Target, a DUF3785 domain-containing protein from Bacillota: MNYIFKYEDKEIKLSKDNLIEVINDEEMPIEDINIETIIKLLNEGEDVKFEKAYYSTPCEKCDSNFKEKRNISEYLEYYFYVYTKDNKFVISDISKEYENLTYNRLELEGKVDNSYIVTVIVCANCNEYLVQIEEIEV

Starting minibinder, 66 residues: QSAIEALRELAKELFPDYPGPRERIEALLDLLEDDSSPFSDEEKDEIADNLRKKIEDYAEREKRSR

Backbone model:
Amino acid sequence: MNYIFKYEDKEIKLSKDNLIEVINDEEMPIEDINIETIIKLLNEGEDVKFEKAYYSTPCEKCDSNFKEKRNISEYLEYYFYVYTKDNKFVISDISKEYENLTYNRLELEGKVDNSYIVTVIVCANCNEYLVQIEEIEV
Amino acid sequence: QSAIEALRELAKELFPDYPGPRERIEALLDLLEDDSSPFSDEEKDEIADNLRKKIEDYAEREKRSR
Repeated sequence: MNYIFKYEDKEIKLSKDNLIEVINDEEMPIEDINIETIIKLLNEGEDVKFEKAYYSTPCEKCDSNFKEKRNISEYLEYYFYVYTKDNKFVISDISKEYENLTYNRLELEGKVDNSYIVTVIVCANCNEYLVQIEEIEV
Repeated sequence: QSAIEALRELAKELFPDYPGPRERIEALLDLLEDDSSPFSDEEKDEIADNLRKKIEDYAEREKRSR
């Protein structure tokens, strides 16, 4: 399973083969999420669009190729929310099933109890990527 | 720089108790304020504008999702 998108006329593929790591929140990890879950969500998602982002951490894989190291690196990034119940995945804000729902309504109905931001960060040079999953206050 | 200070305040408002995304934003802002960095003023302006758009998008999307 993979996710394919275009950026500035380049086609970029996200799969297990070019994944660096899924960083699942160390203090409050989601028990049943993995890269296949994330790729499925991206493929089913509404209006998924990767955009340029800058970070102060250089690409882990490209670092040896840039002798003249700049402290800020260019990435392609997309983020979305994932909502859980008892540390297990329930729904994402990009899922079709979330259409016309809100977190607050689902929480009131007892269907969710926590929220995470999921950030997919793709190196603009080598297209290797990482995924950060971080608990956030909702 | 007052533009950078405004961005710091917005990041604190968006992520008051969860430091992950805020820490990455603030680390970038620290490098933009560093006069010894290898970036031109034009490059710094581009990076800052990109970051402003991202912070504004966070705010808009959180409003819509809640």

The site ran from the target's Arg70–Ile72 loop, across strands bearing Tyr54, Tyr55, Tyr79 and Tyr81, to Asp93, Asn104 and the C-terminal tail. The binder met it mainly through helices 2 and 3. All structures and binding changes were computed, and none was confirmed by measurement.

Each step modified the template, the best design so far. Below, replaced residues are the binder's and their contact partners are the target's.

## Step 1

Tryptophan was put in place of Leu28, which lay against Tyr54 and Ile72, and glutamate in place of Lys54, which formed a salt bridge with Glu77. The model predicted greatly diminished binding and gave no reliable pose. An oversized ring, repulsion from Glu77, or both may have been responsible.

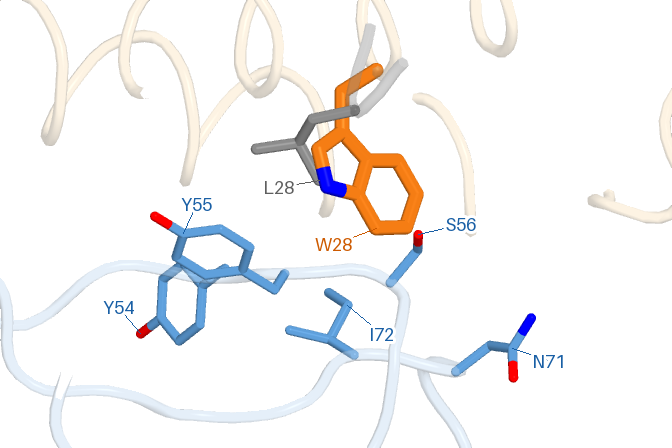
Tryptophan in place of Leu28 near Tyr54 and Ile72, with the old side chain gray, the new one orange and target residues blue. Throughout, dashed lines are the polar contacts of just the one model drawn; the text goes by what most predictions agree on, which may be fewer bonds.

## Step 2

Glutamine went in place of Glu46, which bonded to Lys52 and Tyr54, and arginine in place of Lys54, the partner of Glu77. Computationally, this binder compared unfavorably with the template. Arg54 kept the salt bridge, but Gln46 made no lasting contact, so losing the charge opposite Lys52 was the likelier cost.

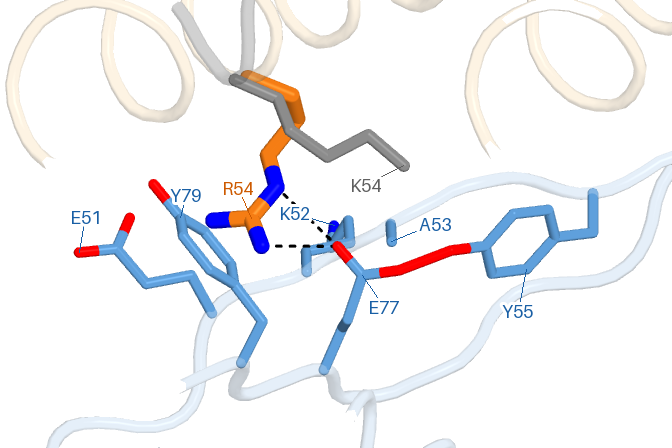
Arginine in place of Lys54, near Glu77 and Tyr55.

## Step 3

Valine was introduced in place of both Leu28, which touched Tyr54 and Ile72, and Tyr58, which touched Tyr79 and Ile117. Predicted binding improved, and this design became the template.

Val28 nestled against Tyr55, Ser56 and Ile72, while Val58 retained Tyr79. The binder's Tyr18 now reached Tyr81, and its Asp17 formed a backbone hydrogen bond with Glu137. The smaller side chains may have let the binder settle differently, although neither was tested alone.

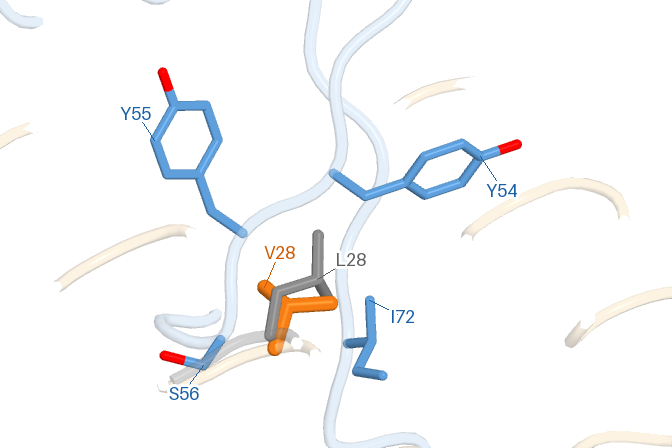
Valine in place of Leu28, near Tyr55, Ser56 and Ile72.

## Step 4

Arginine went in place of Glu43, the partner of Arg70, and lysine in place of Arg61, which engaged Tyr78 through Tyr81 and paired with Asp93. The modelled interaction was weaker than the template's.

Arg43 bonded to Tyr54 instead of Arg70, and Lys61 lost Tyr78, Phe80 and Asp93. Positive charge alone was apparently insufficient at position 61, where arginine's flat guanidinium group could serve several partners.

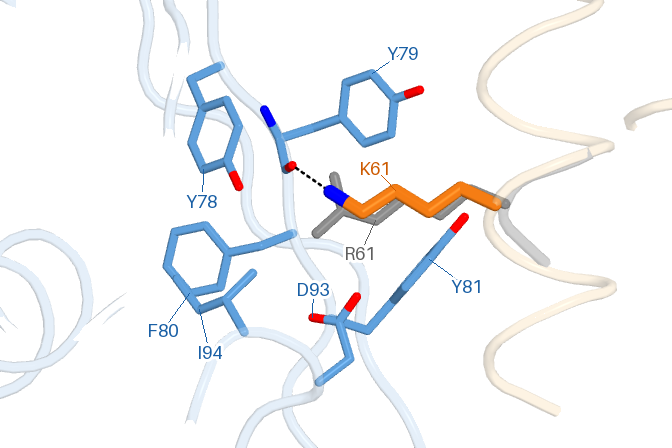
Lysine in place of Arg61, near Tyr79, Tyr81 and Asp93.

## Step 5

Leucine was put in place of Tyr18, which contacted Tyr81, Ile117 and Ile136, and asparagine in place of Ser65, whose backbone bonded to Tyr98 and Tyr103. The model expected improved binding, and both replacements were carried forward.

Leu18 gave up Tyr81 but stayed against the isoleucines, a good match for an aliphatic side chain. Asn65 kept the backbone bonds and added hydrogen bonds to Tyr83 and Asp93, so its longer amide may have contributed.

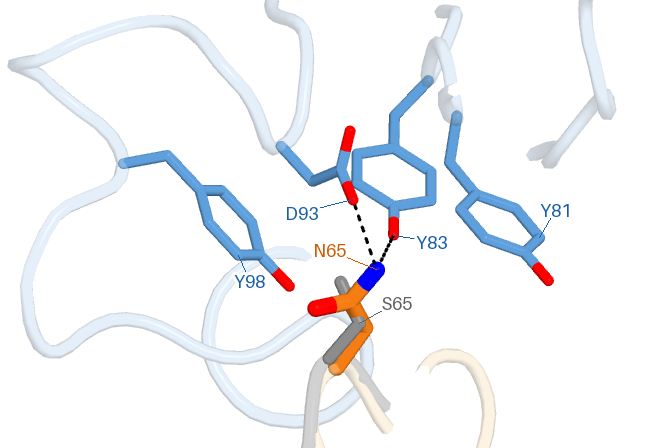
Asparagine in place of Ser65, near Tyr83, Asp93 and Tyr98.

## Step 6

Glutamate went in place of Asp35, which had no stable partner, and glutamine in place of Arg66, which rested on Asn104 and bonded through its backbone to Thr102 and Asn104. Computationally, the variant bound less well than the template.

Glu35 remained unengaged, and Gln66 kept only a backbone bond to Asn104. The binder's Arg61 also lost Tyr78, suggesting that the end of helix 3 had loosened.

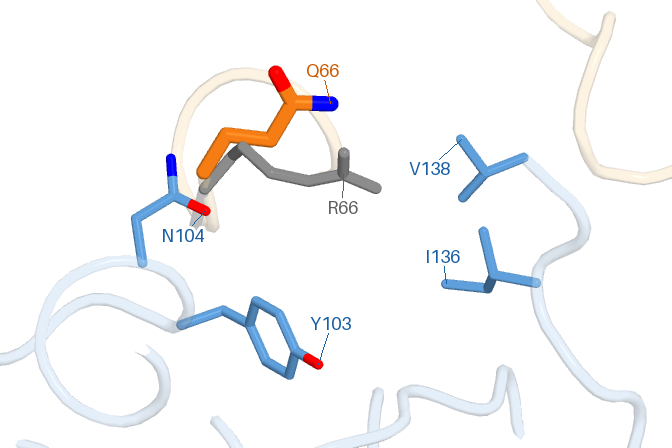
Glutamine in place of Arg66, near Tyr103 and Asn104.

## Step 7

Glutamine in place of Arg66, the contact for Thr102 and Asn104, was next combined with histidine in place of Asp17, which touched Glu137 and Val138. Binding was predicted to be poorer.

His17 preserved the backbone bond to Glu137 and touched Ile136, while Gln66 again held only Asn104. The repeated loss pointed toward position 66, without isolating it.

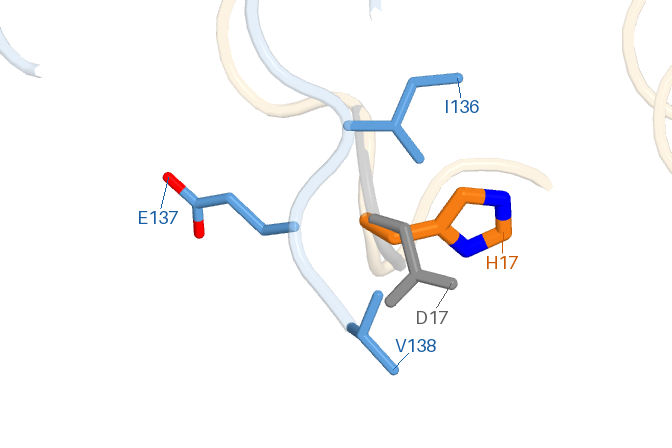
Histidine in place of Asp17, near Ile136, Glu137 and Val138.

## Step 8

Arginine was put in place of Glu13, a helix 1 residue with no consistent target contact, and leucine in place of Pro38, which lay against Arg70. The computed interaction was much weaker than the template's, and no dependable pose emerged. The earlier contacts did not explain so large a loss.

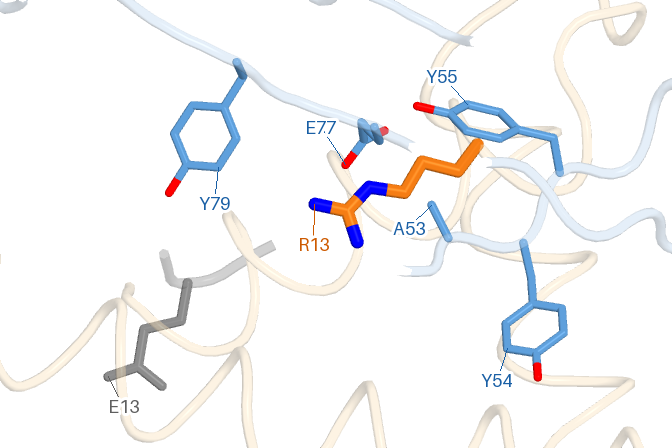
Arginine in place of Glu13, laid onto the template's pose, with Tyr55, Glu77 and Tyr79 drawn.

## Step 9

Histidine went in place of Leu18, which sat against Ile117 and Ile136, and leucine in place of Arg61, the link to Asp93 and the Tyr78–Tyr81 strand. The model predicted diminished binding.

His18 left Ile117 and bonded to the backbone of Glu135 and Glu137. Leu61 touched Tyr79 and Tyr81 but could make none of arginine's polar bonds. The binder's Asp57 and Val58 also lost backbone bonds to that strand, suggesting that Arg61 had held helix 3 in position.

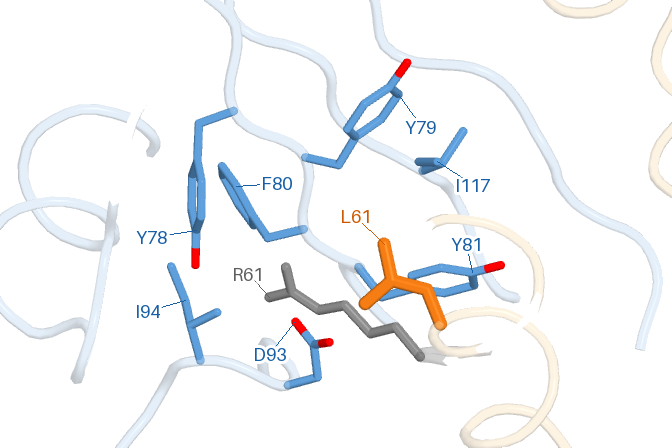
Leucine in place of Arg61, near Tyr79, Tyr81 and Asp93.

## Step 10

Leucine in place of Arg61, the partner of Asp93, was paired with tryptophan in place of Glu62, which only grazed Tyr81 and Ile136. The variant compared unfavorably with the template in the computation.

Trp62 lay against Tyr81 and Ile136, but Leu61 retained only Tyr81, and the same neighboring backbone bonds disappeared. The added aromatic surface apparently could not offset the lost polar network.

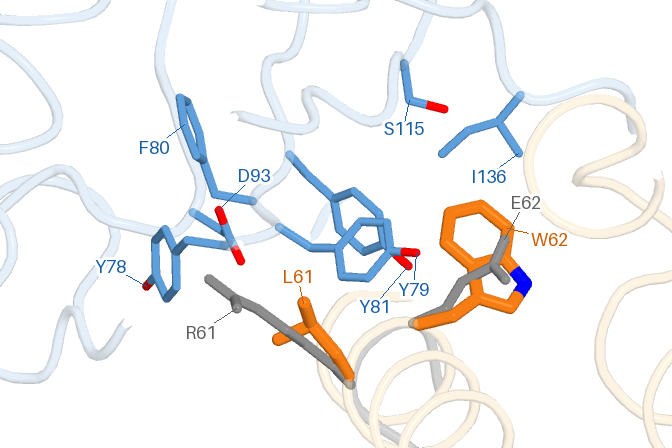
Leucine in place of Arg61 and tryptophan in place of Glu62, near Tyr81, Asp93 and Ile136.

## Step 11

Asparagine went in place of Arg24, which touched Tyr55 and Gln132 and paired with Glu134, and methionine in place of Ile47, which lay against Tyr54 and Ile72. Predicted binding was far worse.

Met47 kept both partners. Asn24 retained Tyr55 and bonded to the backbone of Tyr54 and Ser56, but lost Gln132 and Glu134. The missing reach and charge of arginine were the likelier cause.

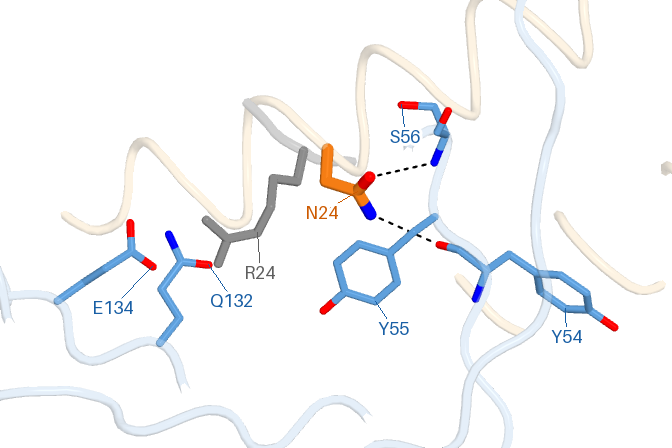
Asparagine in place of Arg24, near Tyr55, Gln132 and Glu134.

## Step 12

Alanine was put in place of Arg61, which linked the Tyr78–Tyr81 strand with Asp93, and aspartate in place of Arg66, which contacted Thr102 and Asn104. The modelled interaction was much weaker than the template's.

Ala61 touched only Tyr81, Asp66 kept only a backbone bond to Asn104, and the binder's Asn65 lost its bond to Asp93. Removing both arginines probably undermined this whole end of the interface.

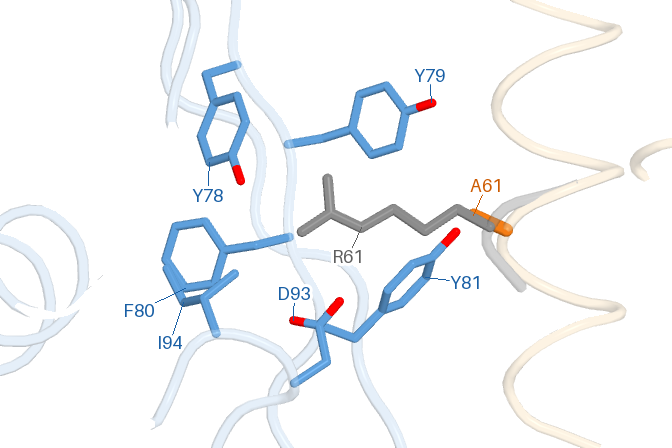
Alanine in place of Arg61, near Tyr81 and Asp93.

## Step 13

Aspartate was introduced in place of both Glu43, the partner of Arg70, and Asn50, which touched Tyr54 and bonded to the Lys52 backbone. The model expected sharply diminished binding.

Asp43 made no persistent contact, probably being too short to reach Arg70. Asp50 gained a salt bridge with Lys52 but lost the backbone bond, perhaps because a carboxylate cannot donate hydrogen bonds as an amide does.

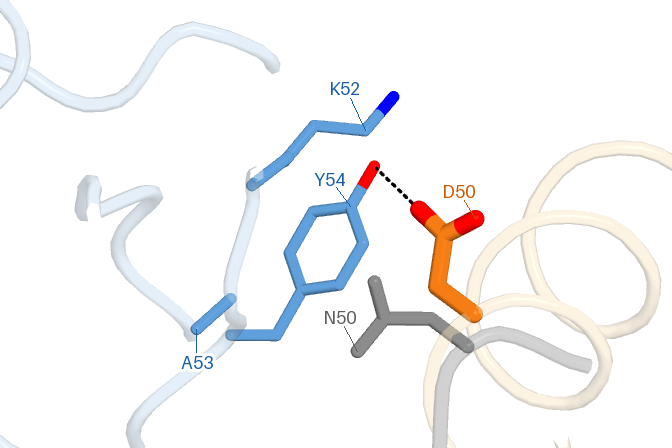
Aspartate in place of Asn50, near Lys52 and Tyr54.

## Step 14

Leucine went in place of Pro38, which touched Arg70, and tyrosine in place of Phe39, which lay against Arg70 and Ile72. Computationally, this binder compared favorably with the template and succeeded it.

Leu38 extended its contact to Lys69. Tyr39 kept the ring's packing and added a hydrogen bond to the Ile72 backbone, and either gain could have helped. Because Leu38 was tolerated here, the loss in step 8 more likely involved Arg13.

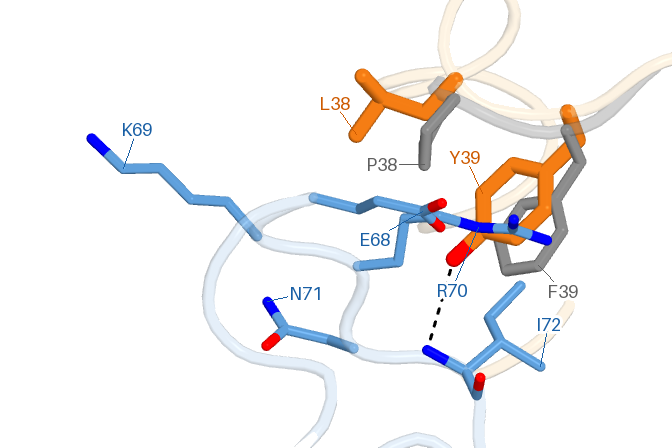
Leucine in place of Pro38 and tyrosine in place of Phe39, near Lys69, Arg70 and Ile72.

## Step 15

Aspartate was put in place of Tyr39, which engaged Arg70 and Ile72, and phenylalanine in place of Glu46, the partner of Lys52. Binding was predicted to suffer.

Neither new residue held a target contact. Despite the nearby Arg70, an acid apparently could not substitute for the ring, and Phe46 forfeited the salt bridge as Gln46 had.

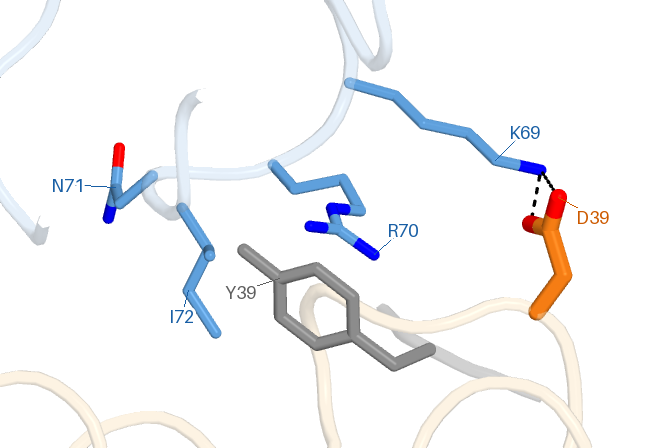
Aspartate in place of Tyr39, near Arg70 and Ile72.

## Step 16

Glycine went in place of Asp17, which touched Glu137 and bonded to its backbone, and asparagine in place of Tyr39, the contact for Arg70 and Ile72. The computed interaction was weaker than the template's.

Gly17 kept only the backbone bond. Asn39 scarcely reached the loop, and the binder's Leu38 lost Arg70, again suggesting that this loop favored a large ring.

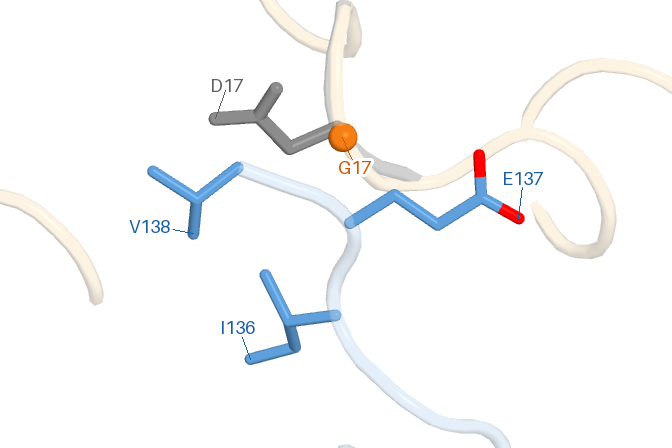
Glycine in place of Asp17, near Glu137.

## Step 17

Alanine was introduced in place of both Leu32, which lay against Ile72, and Glu43, which paired with Arg70. The model predicted diminished binding.

Ala32 only brushed Ile72, and Ala43 had no partner. New contacts from the binder's Val28 to Tyr54 and its Tyr39 to Asn71 apparently did not make up for the lost packing and salt bridge.

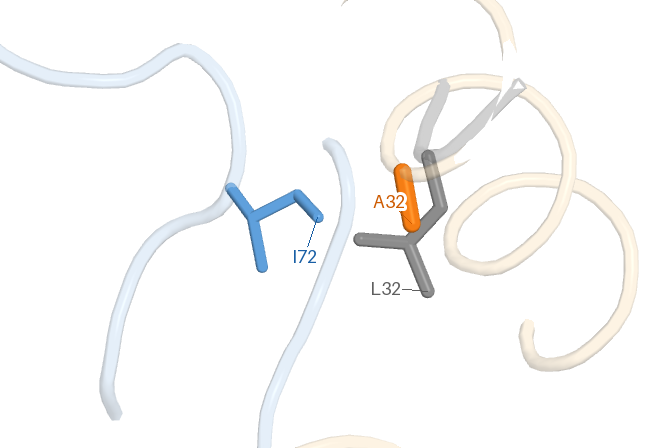
Alanine in place of Leu32, near Ile72.

## Final design

The best design came from step 14 and carried Leu18, Val28, Leu38, Tyr39, Val58 and Asn65. It was predicted to bind far better than the starting binder, with a confidently modelled interface.

Final sequence: QSAIEALRELAKELFPDLPGPRERIEAVLDLLEDDSSLYSDEEKDEIADNLRKKIEDVAEREKRNR

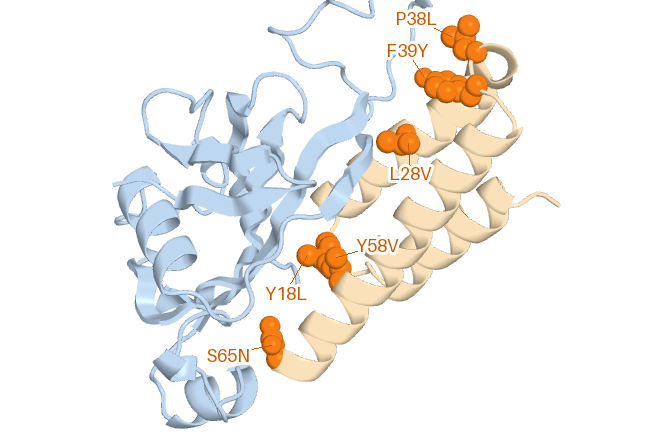
The final complex, with the target pale blue, the binder pale orange and side chains that differ from the start as orange spheres.

## What the predictions favored

At the target's Lys69–Ile72 loop and adjacent Tyr54 and Tyr55, the predictions favored nonpolar binder side chains of modest size: Val28, Leu31, Leu32, Leu38 and Ile47. Position 39 favored a ring, preferably one able to hydrogen bond. Elsewhere, Leu18 suited the target's Ile117 and Ile136, and Val58 sufficed against Tyr79.

Polar positions needed the appropriate reach as well as charge. The binder's Arg61 appeared central, joining the target's Tyr78–Tyr81 strand to Asp93, with Asn65 and Arg66 securing the helix end. Arg24, Glu43, Glu46 and Lys54 paired with the target's Glu134, Arg70, Lys52 and Glu77, respectively, and Asn50 bonded to the Lys52 backbone.

The predictions disfavored shortening, neutralizing or reversing these charged residues, placing small polar residues at position 39, and possibly tryptophan at 28, aspartate at 50 or arginine at 13. Because replacements were always made in pairs, each single-position preference remained an inference.